The starting design was a nanobody modelled against the strands of a YbjN domain-containing protein from Maricaulaceae. All structures and binding outcomes described here were computed, not measured.

Target sequence: MRFIDRSAIAVFVACMMFAPASHAQEGVIERIDAQALRALVTGLGHEITTETVSEAGQPVVAASNGQVNYVVAGTVCEDGQCQGMLSELVFTDTPVTLEVVNQVNQNYAAIKIVAMDDDHVVFSRYDVINGGTTLGALSTSVVTLLEVSSVIVRGNEE

Starting nanobody, numbered sequentially rather than by an antibody scheme: QVQLQESGGGLVQTGGSLRLSCKASGRTSSLKDMAWSRQAPGKQREFVASINWEEEAIYYSGSVKGRFTVSRDNAKETVYLQMNDLKPEDSAVYYCAASRYSPRFPSDANYKYWGRGTQVTVSS

Computed backbone of the complex, before any changes:
Amino acid sequence: MRFIDRSAIAVFVACMMFAPASHAQEGVIERIDAQALRALVTGLGHEITTETVSEAGQPVVAASNGQVNYVVAGTVCEDGQCQGMLSELVFTDTPVTLEVVNQVNQNYAAIKIVAMDDDHVVFSRYDVINGGTTLGALSTSVVTLLEVSSVIVRGNEE
Amino acid sequence: QVQLQESGGGLVQTGGSLRLSCKASGRTSSLKDMAWSRQAPGKQREFVASINWEEEAIYYSGSVKGRFTVSRDNAKETVYLQMNDLKPEDSAVYYCAASRYSPRFPSDANYKYWGRGTQVTVSS
């Protein structure tokens, strides 16, 4: 890449070779908003199916990877800027026992599974953002949820 | 078994208002969340609004926020959709939906029970 840009900046700020405060900081975010959630989903090559917002202002993006539907949502928000992200999948008509739920939660640290009703199973993953993260890390978190849930579901079908 | 019955649809002029109702009957004590979706001719069904029984989680699609209000009456097992400042693009069959769990975030895929729908037509 061309960093002739360094010379322009160096003129403005005498000899800041480090001052960046390096480029790692340019990718670090401490908040996420609706635009970033959309970018995360589309960056994965997934389709946004619905966008909603709670009365309290939490942005929610529903998406599909072509096989399953999932949601990414901002949490702990002020003016549309959120300190956390919750990723979630729901399977209907999928009865599981609490024993199975407990075993899955024991075996998989990256996700949480909850049995709801007598026939819904919810897989989720939460990311704390306000300590600093990147969109790349959040994208990996979503992929992890989708892949681990797929492994668990396929294992139960066999 | 849960049955959902919508009512209150009709013909209204642009800028007008309607109030839809959805009455739940049957084994309704297990219902946790109710929602409204709509489908215009030739289009896919789209989420409109949702509210859970605790009334702590209320969601709207961006196209209706500020104009529509979802509410409910627990004693009557009924959810309402107050639609103000109606536009021709709001014309659709409006469906009531319900779930026995309280999804953290709404999606049409989350709802197992659906009503037969009520037509709303907004004339120019």

The binder's I58 and Y60 formed backbone hydrogen bonds with target E55 and V53, while Y59, in CDR2, lay against target S54 and V60. From CDR3, Y101 and F105 covered largely hydrophobic patches, and R100, R104 and K112 formed salt bridges with target D117, E88 and D119, respectively.

Each design added mutations to the reference, the best binder so far, which was replaced only when outranked.

## Design 1

I58A, S99D and F105W were combined. I58 had touched target E55, S99 had no steady partner, and F105 had covered target V60, V71, A73 and L86. Predicted binding fell far below the reference. No reliable binding arrangement emerged, so the loss could not be traced to particular contacts.

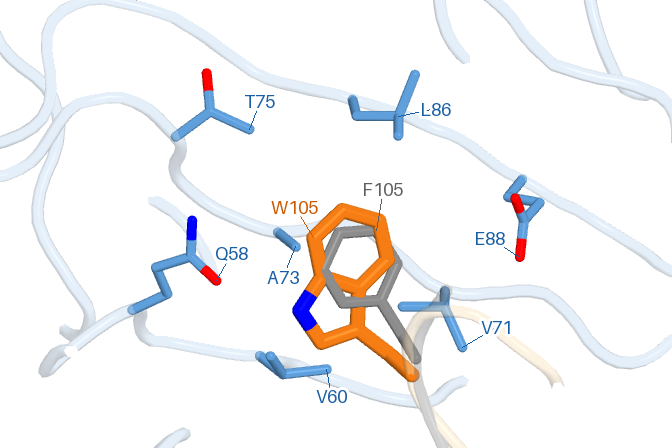
F105W is shown near target V60, V71, A73 and L86, with the old side chain gray, the new one orange and target residues blue. Throughout, dashed lines are the polar contacts of just the one model drawn; a bond that most other predictions lack is treated as absent in the text.

## Design 2

R100Y, R104S and F105A replaced the arginines paired with target D117 and E88 and the ring over the V71 patch. Against the reference, binding was predicted to be about unchanged. Y100 rested on target D117, S104 touched L86 and made a backbone hydrogen bond to E88, and A105 retained V60 and V71. A new salt bridge from binder R27 to target D117 may have helped offset the losses.

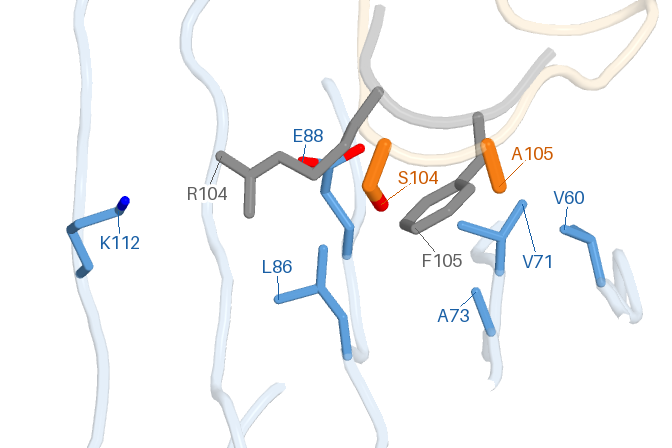
F105A and R104S are shown with target V60, V71, L86 and E88.

## Design 3

Y59R, Y101W and R104H altered the contacts with target S54 and V60, with V90, M116 and H120, and with L86 and E88, respectively. Grafting them onto the reference loosened its predicted grip. The binder's placement became uncertain, leaving the cause open.

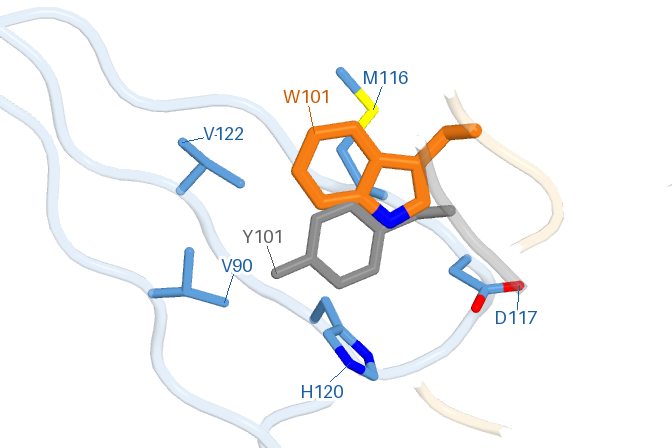
Y101W is shown with target V90, M116 and H120.

## Design 4

S99Q and S102I accompanied R104F. Of the serines, only S102 had grazed the target, at M116, while R104 had paired with target E88. The mutations likely made a looser binder than the reference. No dependable interface was available to explain why.

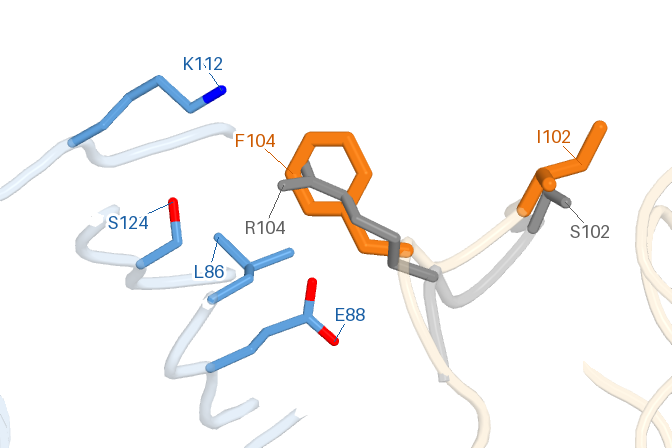
R104F and S102I are shown with target L86, E88 and K112.

## Design 5

Y59R, Y101V and N110T replaced the tyrosines on the target's V60 and M116 patches and an asparagine brushing target V90. Predicted binding went down. R59 had no steady partner, V101 lost target V90, and T110 made only glancing contacts. The backbone bonds to target V53 and E55 disappeared, while binder Q44 and F47 gained hydrogen bonds to target E47 and T50, suggesting a shift to a less favorable position.

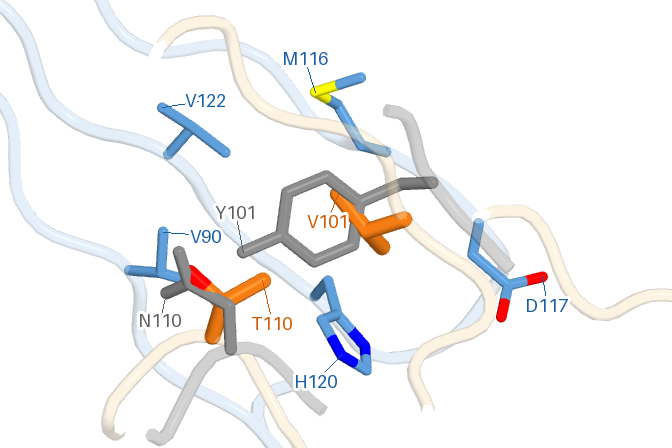
Y101V and N110T are shown with target V90, M116 and H120.

## Design 6

I58V, S102K and F105H changed residues that had met target E55, the fringe of M116 and the V71 patch. The result was predicted to be a poorer binder than the reference. Its position was unresolved, though polar histidine may have suited the hydrophobic patch badly.

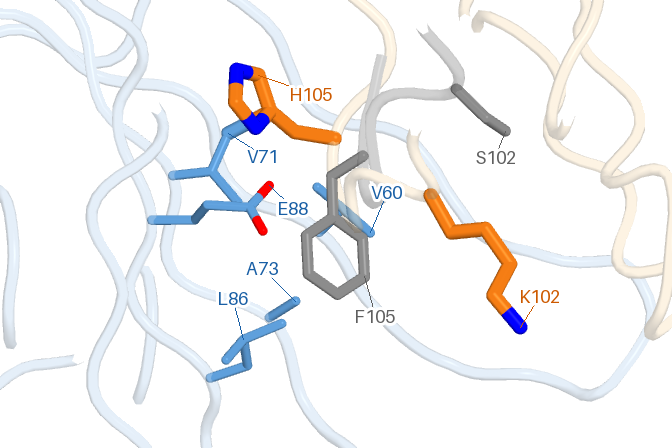
F105H and S102K are shown with target V60, V71, A73 and L86.

## Design 7

F105V alone removed the ring lying on target V60, V71, A73 and L86. Introducing it left the reference's modelled grip about the same. Valine kept all those partners and also touched target E88, suggesting that a smaller hydrophobic side chain sufficed.

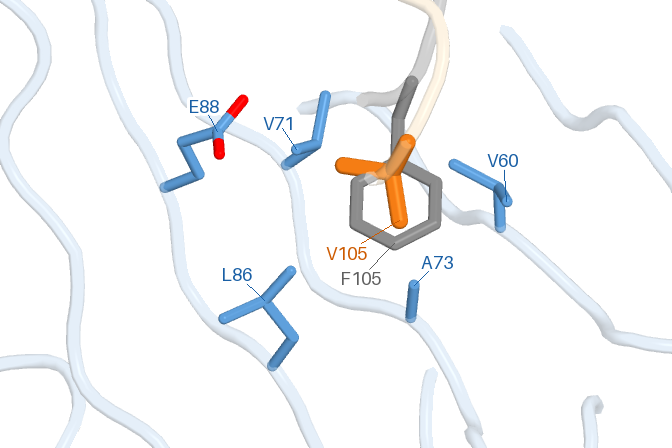
F105V is shown with target V60, V71, A73, L86 and E88.

## Design 8

Y101W alone enlarged the ring against target V90, M116 and H120. It was predicted to make a tighter binder, and this design became the reference. Tryptophan kept those contacts, reached target D117 and hydrogen-bonded to H120, while binder R104 and F105 settled against target E88. The broader indole probably covered the patch more fully.

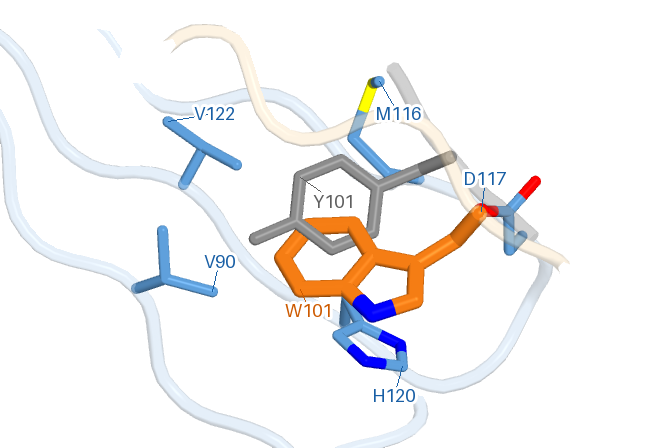
Y101W is shown with target V90, M116, D117 and H120.

## Design 9

S107L replaced a CDR3 serine with no lasting target contact. Computed binding stayed roughly level with the reference. Leucine reached target V71, apparently adding little where binder F105 already lay.

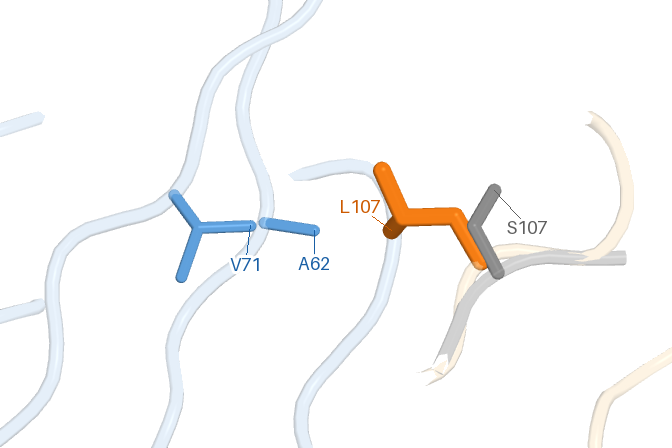
S107L is shown with target A62 and V71.

## Design 10

A57S, R100K and W101F changed an unengaged CDR2 alanine, an arginine now only grazing target D117, and the tryptophan on the M116 patch. Predicted affinity remained near that of the reference. F101 kept target V90, M116 and H120 but lost D117 and the hydrogen bond, so aromatic packing may have mattered more than that bond.

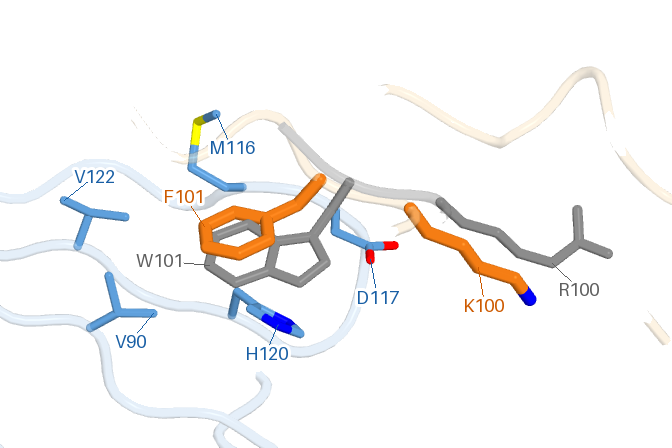
W101F and R100K are shown with target V90, M116, D117 and H120.

## Design 11

Y59H alone replaced the tyrosine against target S54 and V60. Placing it on the reference greatly loosened the predicted grip, and the binder could not be positioned with confidence. The smaller, more polar ring probably failed to reproduce the packing that supported the neighboring backbone bonds.

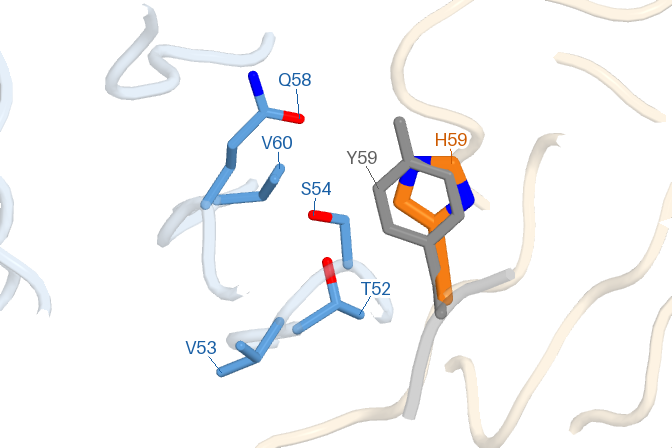
Y59H is shown with target V53, S54 and V60.

## Design 12

R100K alone exchanged the arginine at the edge of target D117. The binder was expected to be neither tighter nor looser than the reference. Lysine likewise only brushed D117, consistent with a peripheral role.

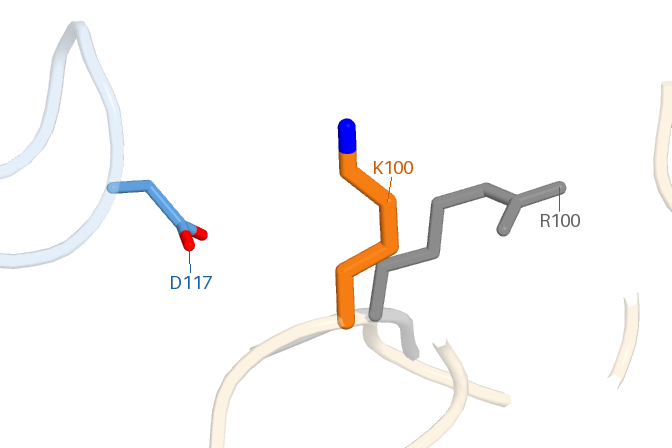
R100K is shown with target D117.

## Design 13

K32R, Y59D and R100W altered an unengaged CDR1 lysine, the tyrosine on target S54 and V60, and the arginine near target D117. Predicted binding dropped sharply, and no trustworthy arrangement was found. Design 11 made the lost tyrosine a plausible cause, although Y59D was not isolated.

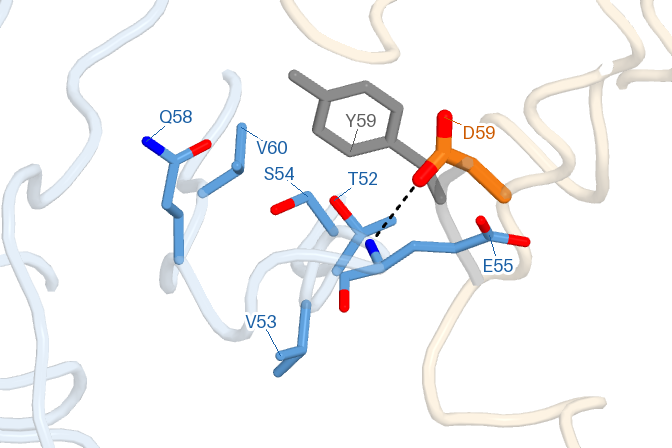
Y59D is shown with target S54, E55 and V60.

## Design 14

Y59V, R100G and R104Y replaced that same tyrosine and the arginines beside target D117 and E88. Against the reference, this was predicted to be a much poorer binder. Its contacts could not be assigned, but the result again fitted a need for Y59.

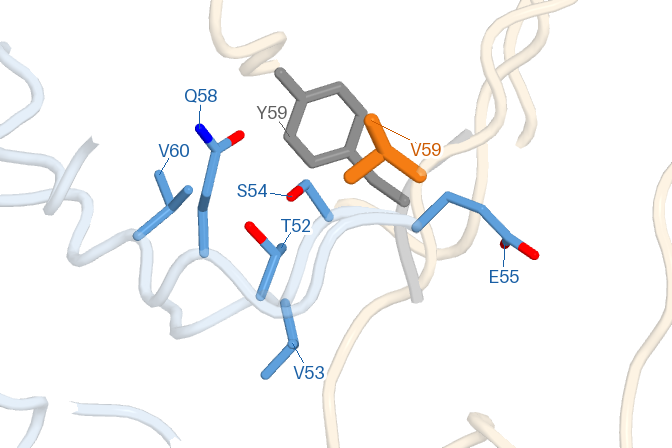
Y59V is shown with target S54, E55 and V60.

## Design 15

E54A, W101F and F105V changed an unengaged CDR2 glutamate and the rings on the target's M116 and V71 patches. Together they greatly weakened the reference's modelled grip. F101 traded target V90 for V122, V105 lost target L86, and binder R104 lost its salt bridge to E88, although binder G62 gained a backbone bond to target E51. Both ring reductions had been tolerated in separate designs, so combining them may have unseated CDR3, though E54A could also have contributed.

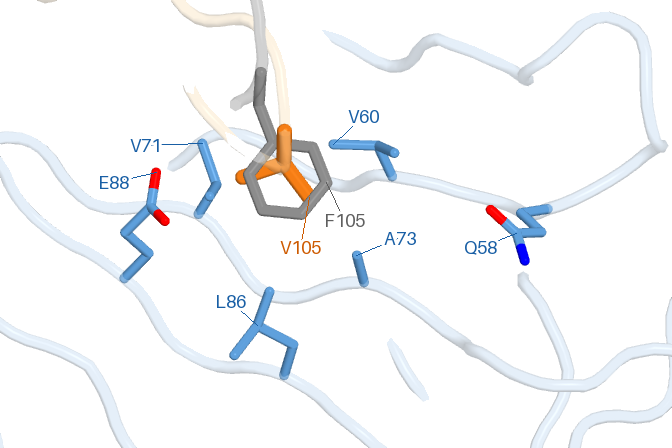
F105V is shown with target V60, V71, L86 and E88.

## Design 16

E54K, S99T and R100K changed two residues without steady partners and the arginine skimming target D117. They were predicted to make a tighter binder, and all were carried into the new reference. None of the new side chains held a target contact, so contacts did not explain the gain. R100K alone had been neutral, pointing tentatively to a more favorable charge near the acidic target surface or a change in loop shape.

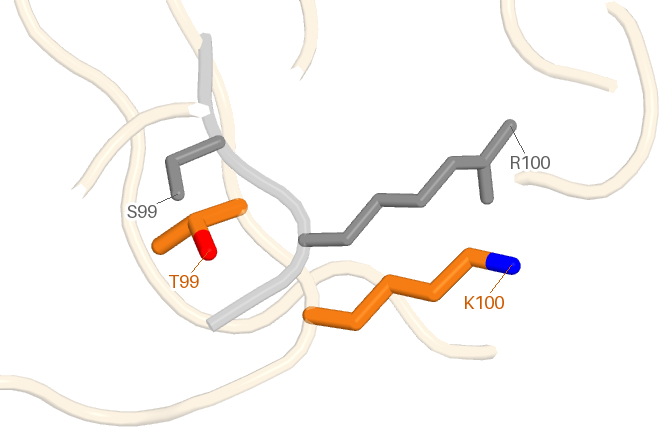
R100K and S99T are shown, with no target residue close enough to draw.

## Design 17

A57S, S107L and A109R replaced residues that had made no steady target contact. Predicted binding rose, and this design became the reference. S57 remained unengaged, L107 lay against target T50 and A62, and R109 met target N69. The wider CDR3 footprint probably helped, but S107L alone had been neutral earlier, and no single mutation could be credited.

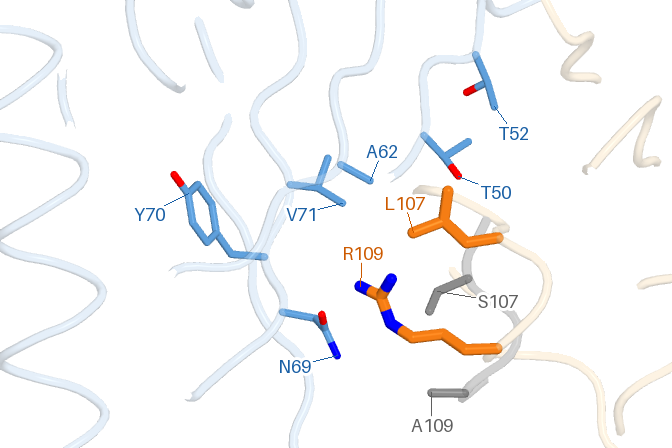
S107L and A109R are shown with target T50, A62 and N69.

## The final design

Design 17 was the best overall, with a confidently modelled interface and far better predicted binding than the start. It carried E54K, A57S, S99T, R100K, Y101W, S107L and A109R.

Final sequence: QVQLQESGGGLVQTGGSLRLSCKASGRTSSLKDMAWSRQAPGKQREFVASINWKEESIYYSGSVKGRFTVSRDNAKETVYLQMNDLKPEDSAVYYCAATKWSPRFPLDRNYKYWGRGTQVTVSS

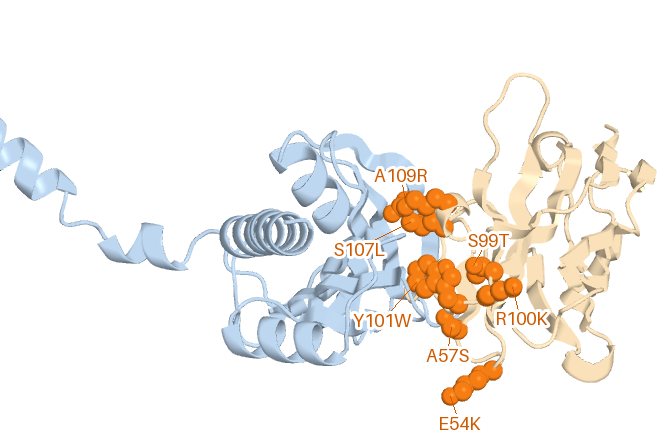
The final complex is shown with the target pale blue, the binder pale orange and the mutated side chains as orange spheres.

The predictions favored a binder with tyrosine at 59, flanked by backbone bonds from I58 and Y60 to target E55 and V53. In CDR3 they favored a large aromatic at 101, with tryptophan preferred to tyrosine against target V90 and H120, and a hydrophobic side chain at 105 over target V60 and V71. They also favored a residue at 104 that bonded to target E88, as arginine did. Leucine at 107 and arginine at 109 extended the interface, while position 100 tolerated change. The changes to avoid were replacing Y59, which always accompanied weaker predicted binding, and, less certainly, shrinking 101 and 105 together or placing a ring at 104.